Side-chain swaps in a nanobody against ribosomal RNA large subunit methyltransferase H

Target, the bacterial methyltransferase: MKINFVSIESSRPKWAETAFDSYKTKFNKSISVNWTGIKPISRNKNYSVSEVVKKESNLLASKVRQDNFVIALDKGGSELSTERFKVHFDNWISNSKDLSFIIGGPDGLSKALIEKSDFCWSLSNLTFPHSIVPVLALEQIYRVWSITQNHPYHK

Starting nanobody (VHH): EVQLVESGGGLVQAGGSLRLSCAASGFTFSRYNMDWYRQAPGKQRVVVASINRKGYAAYSNSVKGRFTISRDNAKNTVYLQMNSLKPEDTAVYYCAAFPFEYWPSDKGNYWGQGTQVTVSS

Co-folded model of the target and the binder:
């Protein structure tokens, strides 16, 4: 099974790449994790924020396969307990679908792309540095996967 | 004004079946993810089944293969078909609604009052 992260990012800090890879390597051979970045659309006086967000969301959608289960990461999405997230994740992996997690730029995702997604997930109501979001999401995925594998990571 | 009203609970013998219904009003049902939770005496409330607004269902391991969640957006109703019931399924069952998206003006999550399910041996 493939878990794909697709994000709008101008650069990827080494600390974020290192942290992401440390969790990526904790999965067994049944799970392959990838993180793809797409350059943001330049903000200028000729484009509104909503036009930039729409363009960035179209670029994200172009990198997602039609047969994937799509999770939009957005502040407007559902906040989940570990227990509730585990229920969803266990069913995702049992259905043998590849997963795509989509992450917008500084101004988020278009409403159209969120509505097309299969699930909308909010990690927190807090504002985070953009580069930490895939790391946090992958850590939460590893946490619930570790429970399913009877690993002691989650106490 | 928001209401989630569970029905269909009762007493049933082990191996039997029940179908729970949850009628929703006072919000845009089709934009909400729906869960069934249960709480056994002296225990914490735990999720047993979830269904998103697109009909994708998810189950806890304890009920997978025995329970089926479904929704009817035309009737604003979510169902839980419970088959092969066991005494450990004895609990108060709660319907819960969680918005697909939260906005600053959202009312938050909604809960029903619960329906008792008792499974005798």
């Amino acid at each position: 099974m493939k878990i794909n992260f697709v994000s709008i990012e101008s650069s990827r800090p080494k600390w974020a790449e290192t942290a992401f890879d440390s969790y990526k390597t904790k999965f067994n051979k049944s799970i392959s994790v990838n993180w793809t970045g797409i350059k943001p659309i330049s903000r200028n006086k000729n484009y509104s924020v909503s036009e930039v967000v729409k363009k960035e969301s179209n670029l994200l959608a172009s990198k997602v396969r039609q047969d994937n289960f799509v999770i939009a990461l957005d502040k407007g999405g559902s906040e989940l307990s570990t227990e509730r997230f585990k229920v969803h994740f266990d069913n995702w992996i049992s259905n043998s679908k590849d997963l795509s997690f989509i992450i917008g730029g500084p101004d988020g995702l278009s409403k159209a792309l969120i509505e097309k997604s299969d699930f909308c997930w909010s990690l927190s109501n807090l504002t985070f540095p953009h580069s930490i979001v895939p790391v946090l999401a992958l850590e939460q995925i590893y946490r619930v996967w570790s429970i399913t594998q009877n690993h002691p990571y989650h106490k | 004004e928001v209401q989630l009203v569970e029905s269909g609970g009762g007493l049933v013998q082990a191996g039997g079946s029940l179908r729970l219904s949850c009628a929703a009003s006072g919000f845009t049902f089709s934009r909400y993810n729906m869960d069934w939770y249960r709480q056994a005496p002296g225990k914490q409330r735990v999720v047993v089944a979830s269904i998103n607004r697109k009909g994708y269902a998810a189950y806890s391991n304890s009920v997978k293969g025995r329970f089926t969640i479904s929704r009817d957006n035309a009737k604003n109703t979510v169902y839980l078909q419970m088959n092969s019931l066991k005494p450990e399924d004895t609990a108060v069952y709660y319907c819960a609604a969680f918005p697909f998206e939260y906005w600053p003006s959202d009312k938050g999550n909604y809960w029903g009052q619960g329906t008792q399910v008792t499974v005798s041996s």

The site on the target includes a loop at Gly76 to Ser78, a helix running from Glu83 to Asn95, and a stretch from Lys111 to Cys120 that passes from helix through loop into strand. Target Phe69 and Asp74 lie on strands nearby. Numbering is sequential along each chain and follows no antibody scheme. All structures and binding changes here come from computation, and none has been checked by experiment. Each variant is compared with the current lead, which at first is the starting nanobody.

1. P99H replaces a CDR3 proline whose backbone hydrogen-bonds to target Ser78. Predicted binding is greatly reduced. The variant cannot be placed reliably on the target, so there are no new contacts to interpret. The proline ring may hold CDR3 in a shape that fits the site, and it stays.

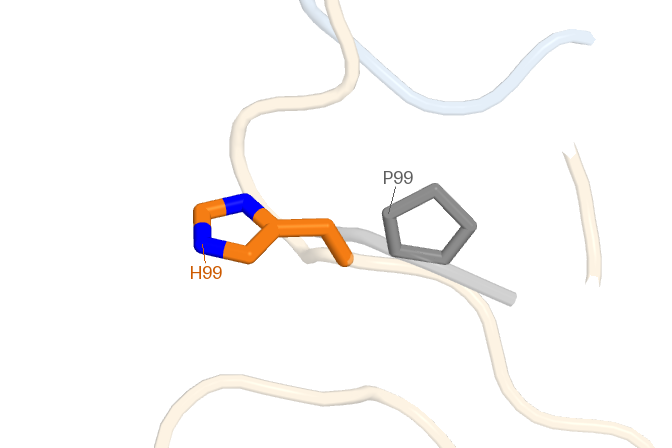
The P99H swap, with the old side chain in gray and the new one in orange; target residues, blue in close-ups, are too distant to appear here. Throughout, dashed lines are the polar contacts of just the one model drawn; the discussion ignores those that don't recur across predictions.

2. Y56W/E101H/Y102D alters CDR2 and CDR3. In CDR2, Tyr56 rests on target Phe69 and Trp92 and hydrogen-bonds to Asn95 and the backbone of Asn91 and Trp92. In CDR3, Glu101 lies against target Gly76 and Ile114, near the like charge of Glu115, while Tyr102 touches target Gly77 and pairs backbone to backbone with Gly76. Predicted binding is greatly improved, and this becomes the current lead. Trp56 meets target Phe69, Asn95 and Lys97, His101 hydrogen-bonds to target Asp74, and Asp102 keeps the backbone pairing. Binder Trp103 also gains contact with target Ile114 and Glu115, while some packing on target Glu83 and His88 is lost. Relief of charge repulsion plausibly helps, but this variant cannot separate the swaps.

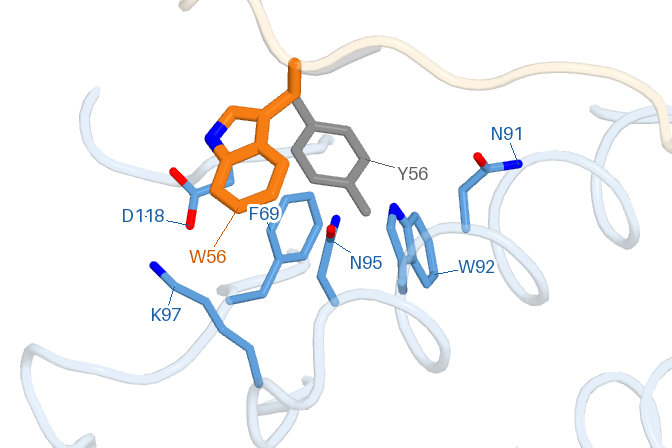
Y56W beside target Phe69, Asn91, Trp92, Asn95 and Lys97.

3. F100H/H101Y/G108P falls entirely in CDR3. Phe100 sits against target Ile114, Phe119 and Cys120, His101 bonds to target Asp74, and Gly108 has no lasting contact. The variant is predicted to bind far more weakly and is dropped. The nanobody adopts a different pose, with His100 and Tyr101 both against target Glu115 and Tyr101 pairing with the backbone of target Cys120. With the whole binder shifted, no single swap can be blamed.

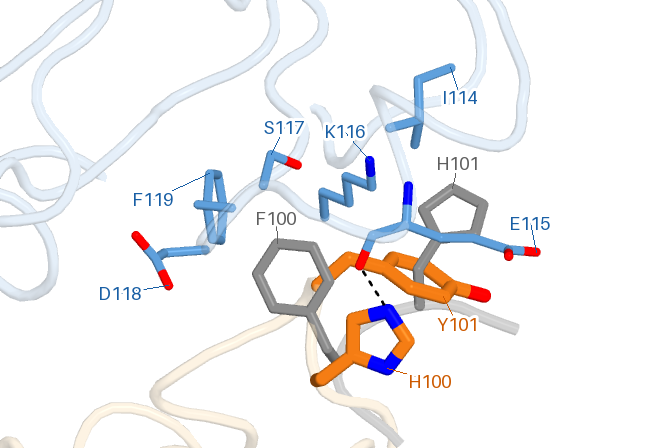
F100H and H101Y, with the old binder laid onto the new pose, near target Ile114 to Phe119.

4. H101V/D102H/W103D changes consecutive CDR3 residues. His101 bonds to target Asp74, Asp102 pairs with the backbone of target Gly76, and Trp103 covers target Lys111 and Ile114 while bonding to Glu115. Predicted binding is reduced, so the current lead stands. His102 preserves the backbone pairing, but Val101 offers only packing and Asp103 has no stable contact. Binder Arg53 also loses its bond to target Ser117. The missing Asp74 bond and tryptophan surface are both likely costs.

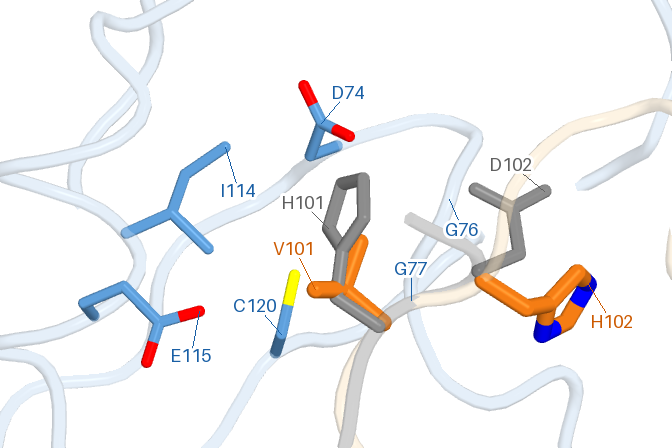
H101V and D102H with target Asp74, Gly76, Ile114 and Cys120.

5. Y59P swaps a CDR2 residue that hydrogen-bonds through its backbone to target Asn91. The change is predicted to be beneficial and is carried forward. Pro59 makes the same bond, so the contacts do not explain the gain. Proline restricts backbone rotation and may steady this segment in its bound shape.

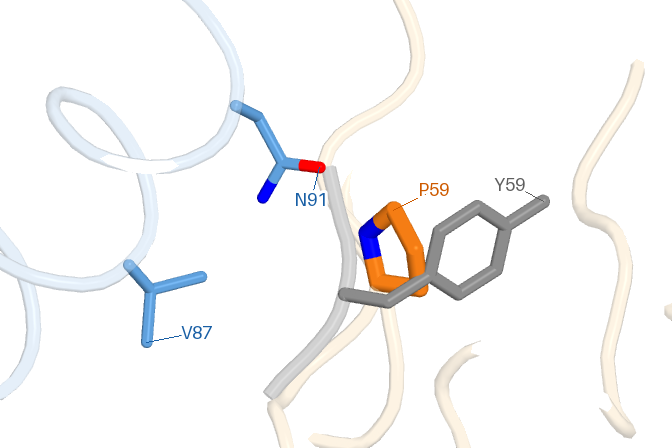
Y59P next to target Val87 and Asn91.

6. H101T replaces the CDR3 histidine that bonds to target Asp74 and fits against Gly76 and Ile114. Predicted binding is sharply reduced, and His101 is kept. Thr101 touches target Gly76 and Cys120 but makes no bond to Asp74, and binder Trp103 loses its bond to target Glu115. Threonine is polar, yet probably too short to span this part of the site as the histidine ring does.

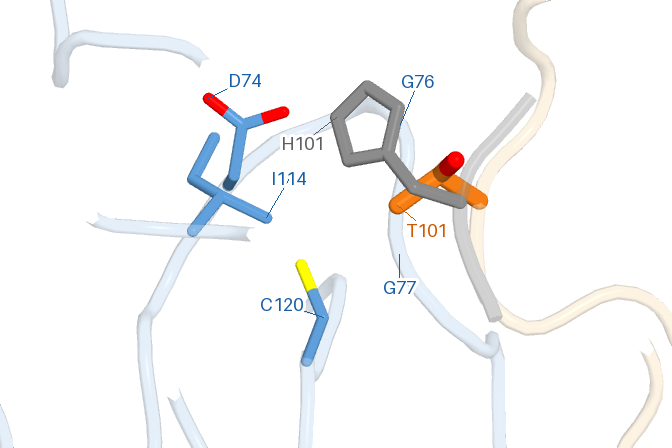
H101T among target Asp74, Gly76, Ile114 and Cys120.

7. R53I exchanges a CDR2 arginine that forms a salt bridge with target Glu115 and bonds to the backbone of Glu115 and Ser117. Predicted binding is essentially unchanged, and the swap is not adopted. Ile53 makes no persistent contact, while binder Val46 picks up target Glu83. The arginine's interactions may only just repay the cost of ordering it and stripping away its water.

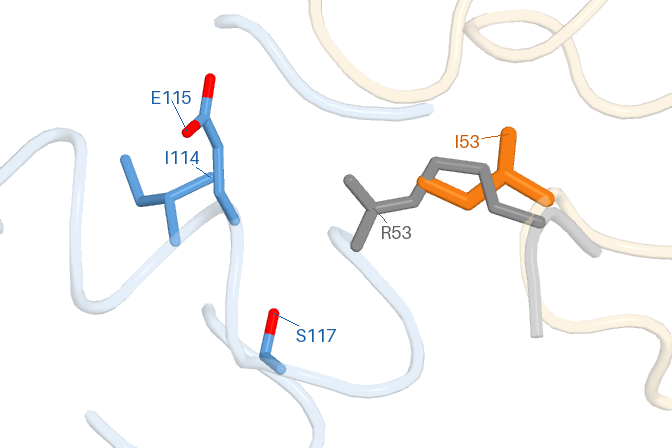
R53I near target Ile114, Glu115 and Ser117.

8. K54L alters the next CDR2 residue, a lysine that is salt-bridged to target Asp118 and bonded to the backbone of Lys116 and Ser117. This variant is predicted to bind more weakly, so Lys54 stays. Leu54 only grazes target Ser117 and Asp118, and binder Arg53 loses its salt bridge too. A hydrocarbon side chain probably has little to offer a patch of carboxylate and backbone oxygens.

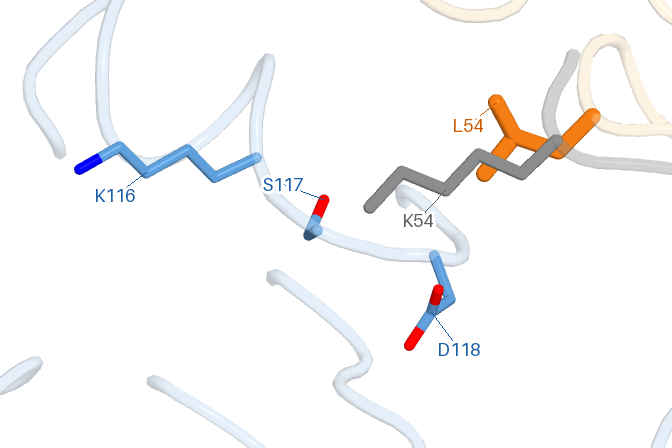
K54L alongside target Lys116, Ser117 and Asp118.

9. A57G removes the methyl group of a CDR2 alanine in faint contact with target Asn91. The swap is predicted to be neutral, and the current lead is retained. Gly57 is just as peripheral, and the backbone bond to target Asn91 passes from binder Pro59 to Trp56. The methyl group seems to contribute little.

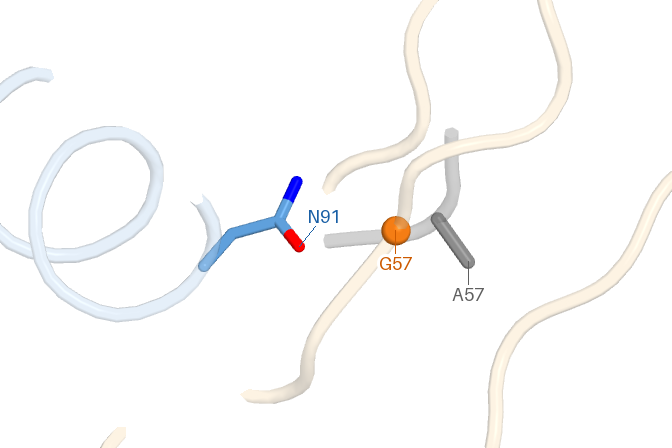
A57G and target Asn91.

10. F100H, now on its own, replaces the CDR3 phenylalanine lying on target Ile114, Phe119 and Cys120. Predicted binding is improved, making this the current lead. His100 keeps that packing and adds hydrogen bonds to target Ser117 and the backbone of Ile114, although binder Lys54 gives up its bond to target Ser117. A flat ring with polar nitrogens appears to suit a hydrophobic patch with a polar rim. The loss in variant 3 therefore probably arises from the other swaps or from the combination.

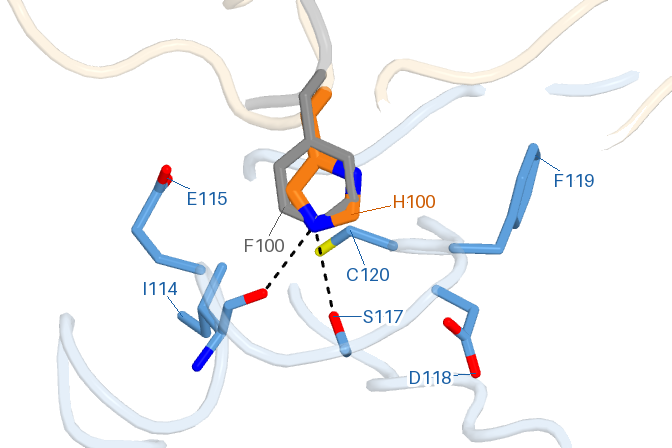
F100H with target Ile114, Ser117, Phe119 and Cys120.

11. K54Y/W56N/W103Q spans CDR2 and CDR3. Lys54 pairs with target Asp118, Trp56 lies across target Phe69, Asn91, Trp92 and Asn95, and Trp103 meets target Lys111, Ile114 and Glu115. The set is predicted to be strongly deleterious and is discarded. No dependable model of the complex emerges. Removing a salt bridge and both indole rings together likely takes away too much of the interface, though the share of each is unknown.

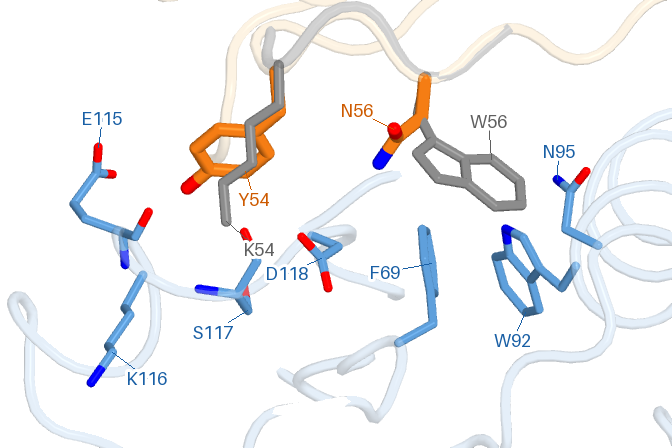
W56N and K54Y, with the variant laid onto the earlier design's pose, near target Phe69, Trp92, Asn95 and Asp118.

12. R53H/P59Y/H101Y changes Arg53, which engages target Glu115 and Ser117, Pro59, which bonds to target Asn91, and His101, which bonds to target Asp74. Predicted binding is much reduced, and none of the swaps is kept. Tyr101 still bonds to target Asp74 and Tyr59 to target Asn91, while His53 holds only the backbone of target Glu115. Binder Arg31 loses its salt bridge to that glutamate and sits near the like charge of target Lys111, and binder Asn61 loses a bond to target Asp90. Undoing Y59P probably costs something, and the bulkier Tyr101 may disturb the fit, but the effects are entangled.

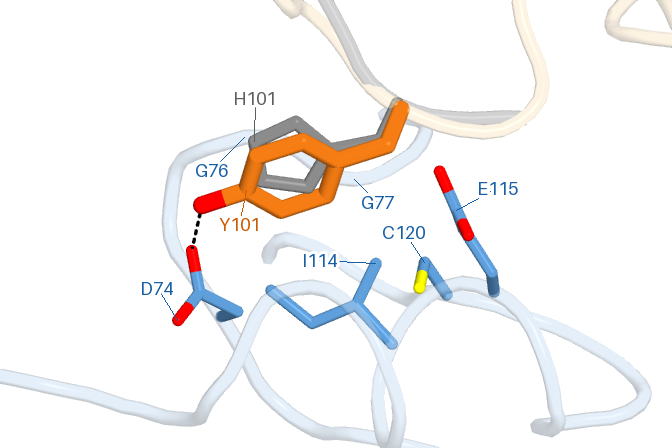
H101Y amid target Asp74, Gly76, Ile114 and Cys120.

13. F98I replaces a CDR3 phenylalanine that just brushes target Arg84. Predicted binding is about unchanged, and Phe98 remains. Ile98 has no sustained contact with the target, which suggests that the ring's glancing touch is worth little.

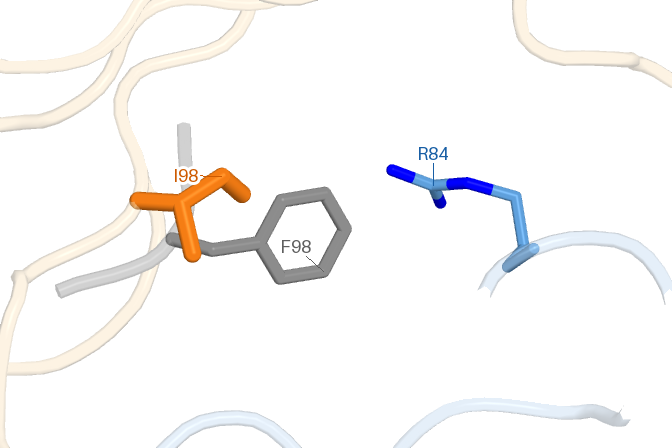
F98I beside target Arg84.

14. S50R/A57V/H101L involves Ser50 and Ala57 in CDR2, which lightly touch target His88 and Asn91 respectively, and His101 in CDR3, the partner of target Asp74. The variant is predicted to bind much more weakly and is set aside. Its position on the target is too uncertain to read contacts from. Leucine cannot supply the histidine's hydrogen bond, and arginine may crowd the space around binder position 50, but both explanations are conjecture.

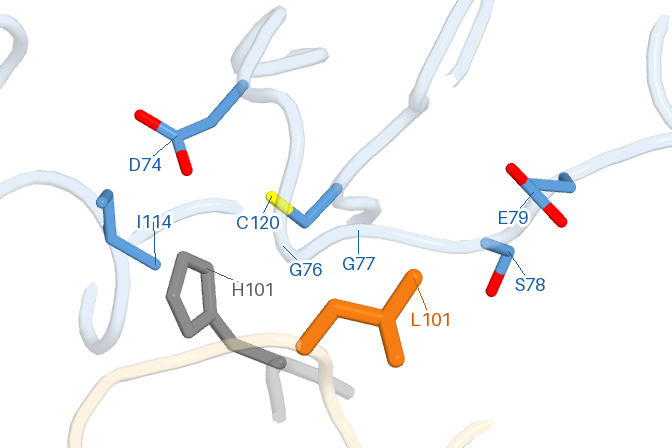
H101L, with the variant laid onto the earlier design's pose, near target Asp74, Gly76, Ile114 and Cys120.

15. W56Y puts the starting tyrosine back in CDR2, where Trp56 contacts target Phe69, Asn91, Trp92 and Asn95. Predicted binding is greatly reduced, so the tryptophan stays. Tyr56 touches the same residues and even adds hydrogen bonds to target Asn95 and the backbone of Asn91 and Trp92, so the contacts alone do not account for the loss. The larger indole may cover this aromatic patch better, whereas a hydroxyl largely trades bonds to water for bonds to protein. This supports a role for Y56W in the gain of variant 2.

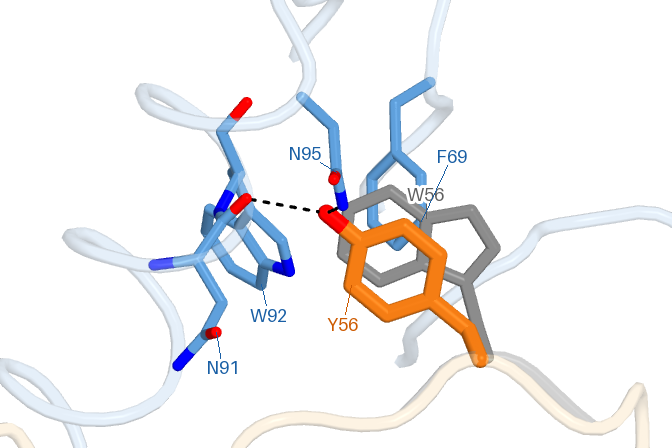
W56Y against target Phe69, Asn91, Trp92 and Asn95.

16. A58V enlarges a CDR2 alanine that sits against target Asn91. The swap is predicted to be deleterious and is left out. Val58 also reaches target Val87 and His88, but the bonds from binder Pro59 to target Asn91 and from binder Asn61 to target Asp90 disappear. The branched side chain likely props this segment away from the helix.

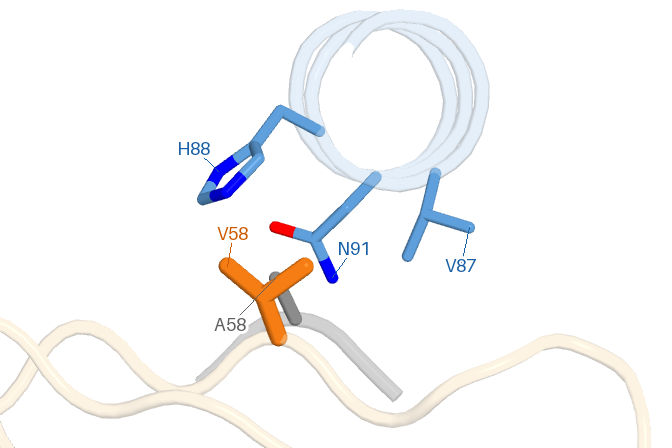
A58V facing target Val87, His88 and Asn91.

17. N52H replaces a CDR2 asparagine that hydrogen-bonds to the backbone of target Asp118. Predicted binding is reduced, and Asn52 is retained. His52 only skims target Asp118 and Phe119, while binder Trp56 trades contact with target Asn95 for Asp118. The compact amide probably meets a bonding geometry that the ring cannot.

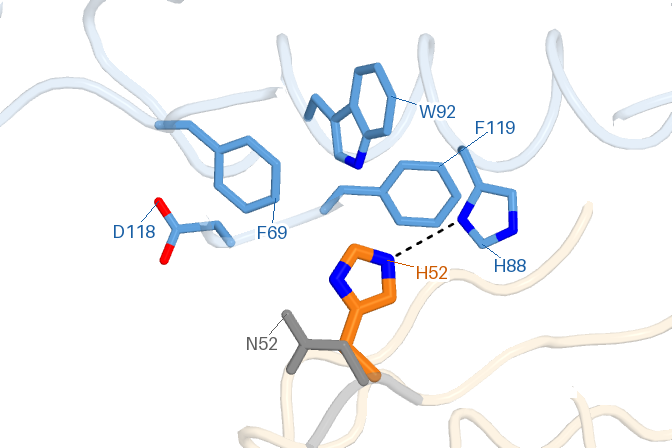
N52H with target Phe69, His88, Trp92, Asp118 and Phe119.

The best design overall is variant 10, which carries Y56W/Y59P/F100H/E101H/Y102D. It is predicted to bind far more tightly than the starting nanobody, and its interface is modelled with confidence.

Final sequence: EVQLVESGGGLVQAGGSLRLSCAASGFTFSRYNMDWYRQAPGKQRVVVASINRKGWAAPSNSVKGRFTISRDNAKNTVYLQMNSLKPEDTAVYYCAAFPHHDWPSDKGNYWGQGTQVTVSS

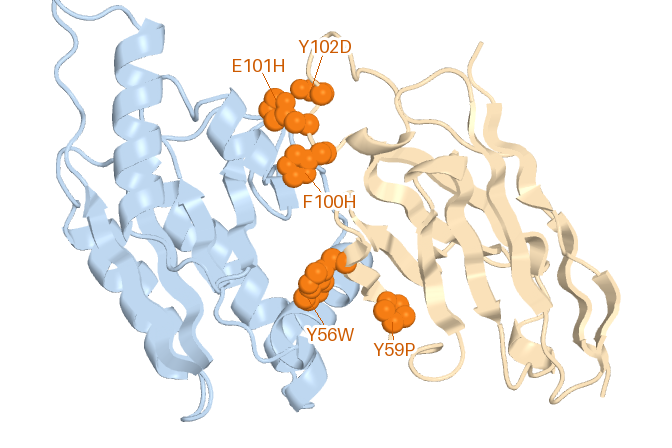
The whole final complex, with the target in pale blue, the binder in pale orange and the side chains that differ from the start as orange spheres.

For this target, the predictions most clearly favor tryptophan at binder position 56, over target Phe69 and Trp92, and histidine at binder position 101, reaching target Asp74. They also favor a polar ring at binder position 100, which can both pack on target Ile114 and Phe119 and bond to Ser117. In CDR2, they prefer Asn52 and a positive Lys54 opposite target Asp118, with a small Ala58 and a rigid Pro59 along the target helix. In CDR3, Pro99 is worth keeping. So, probably, is Trp103, although it is never changed alone, and position 102 appears to act mainly through its backbone.

Binder positions 53, 57 and 98 tolerate the single swaps tried. The ones to avoid are tyrosine at 56, threonine at 101, histidine at 52 or 99, leucine at 54 and valine at 58. Added contacts are an unreliable guide here, since both Tyr56 and Val58 make new ones and are still predicted to bind more weakly.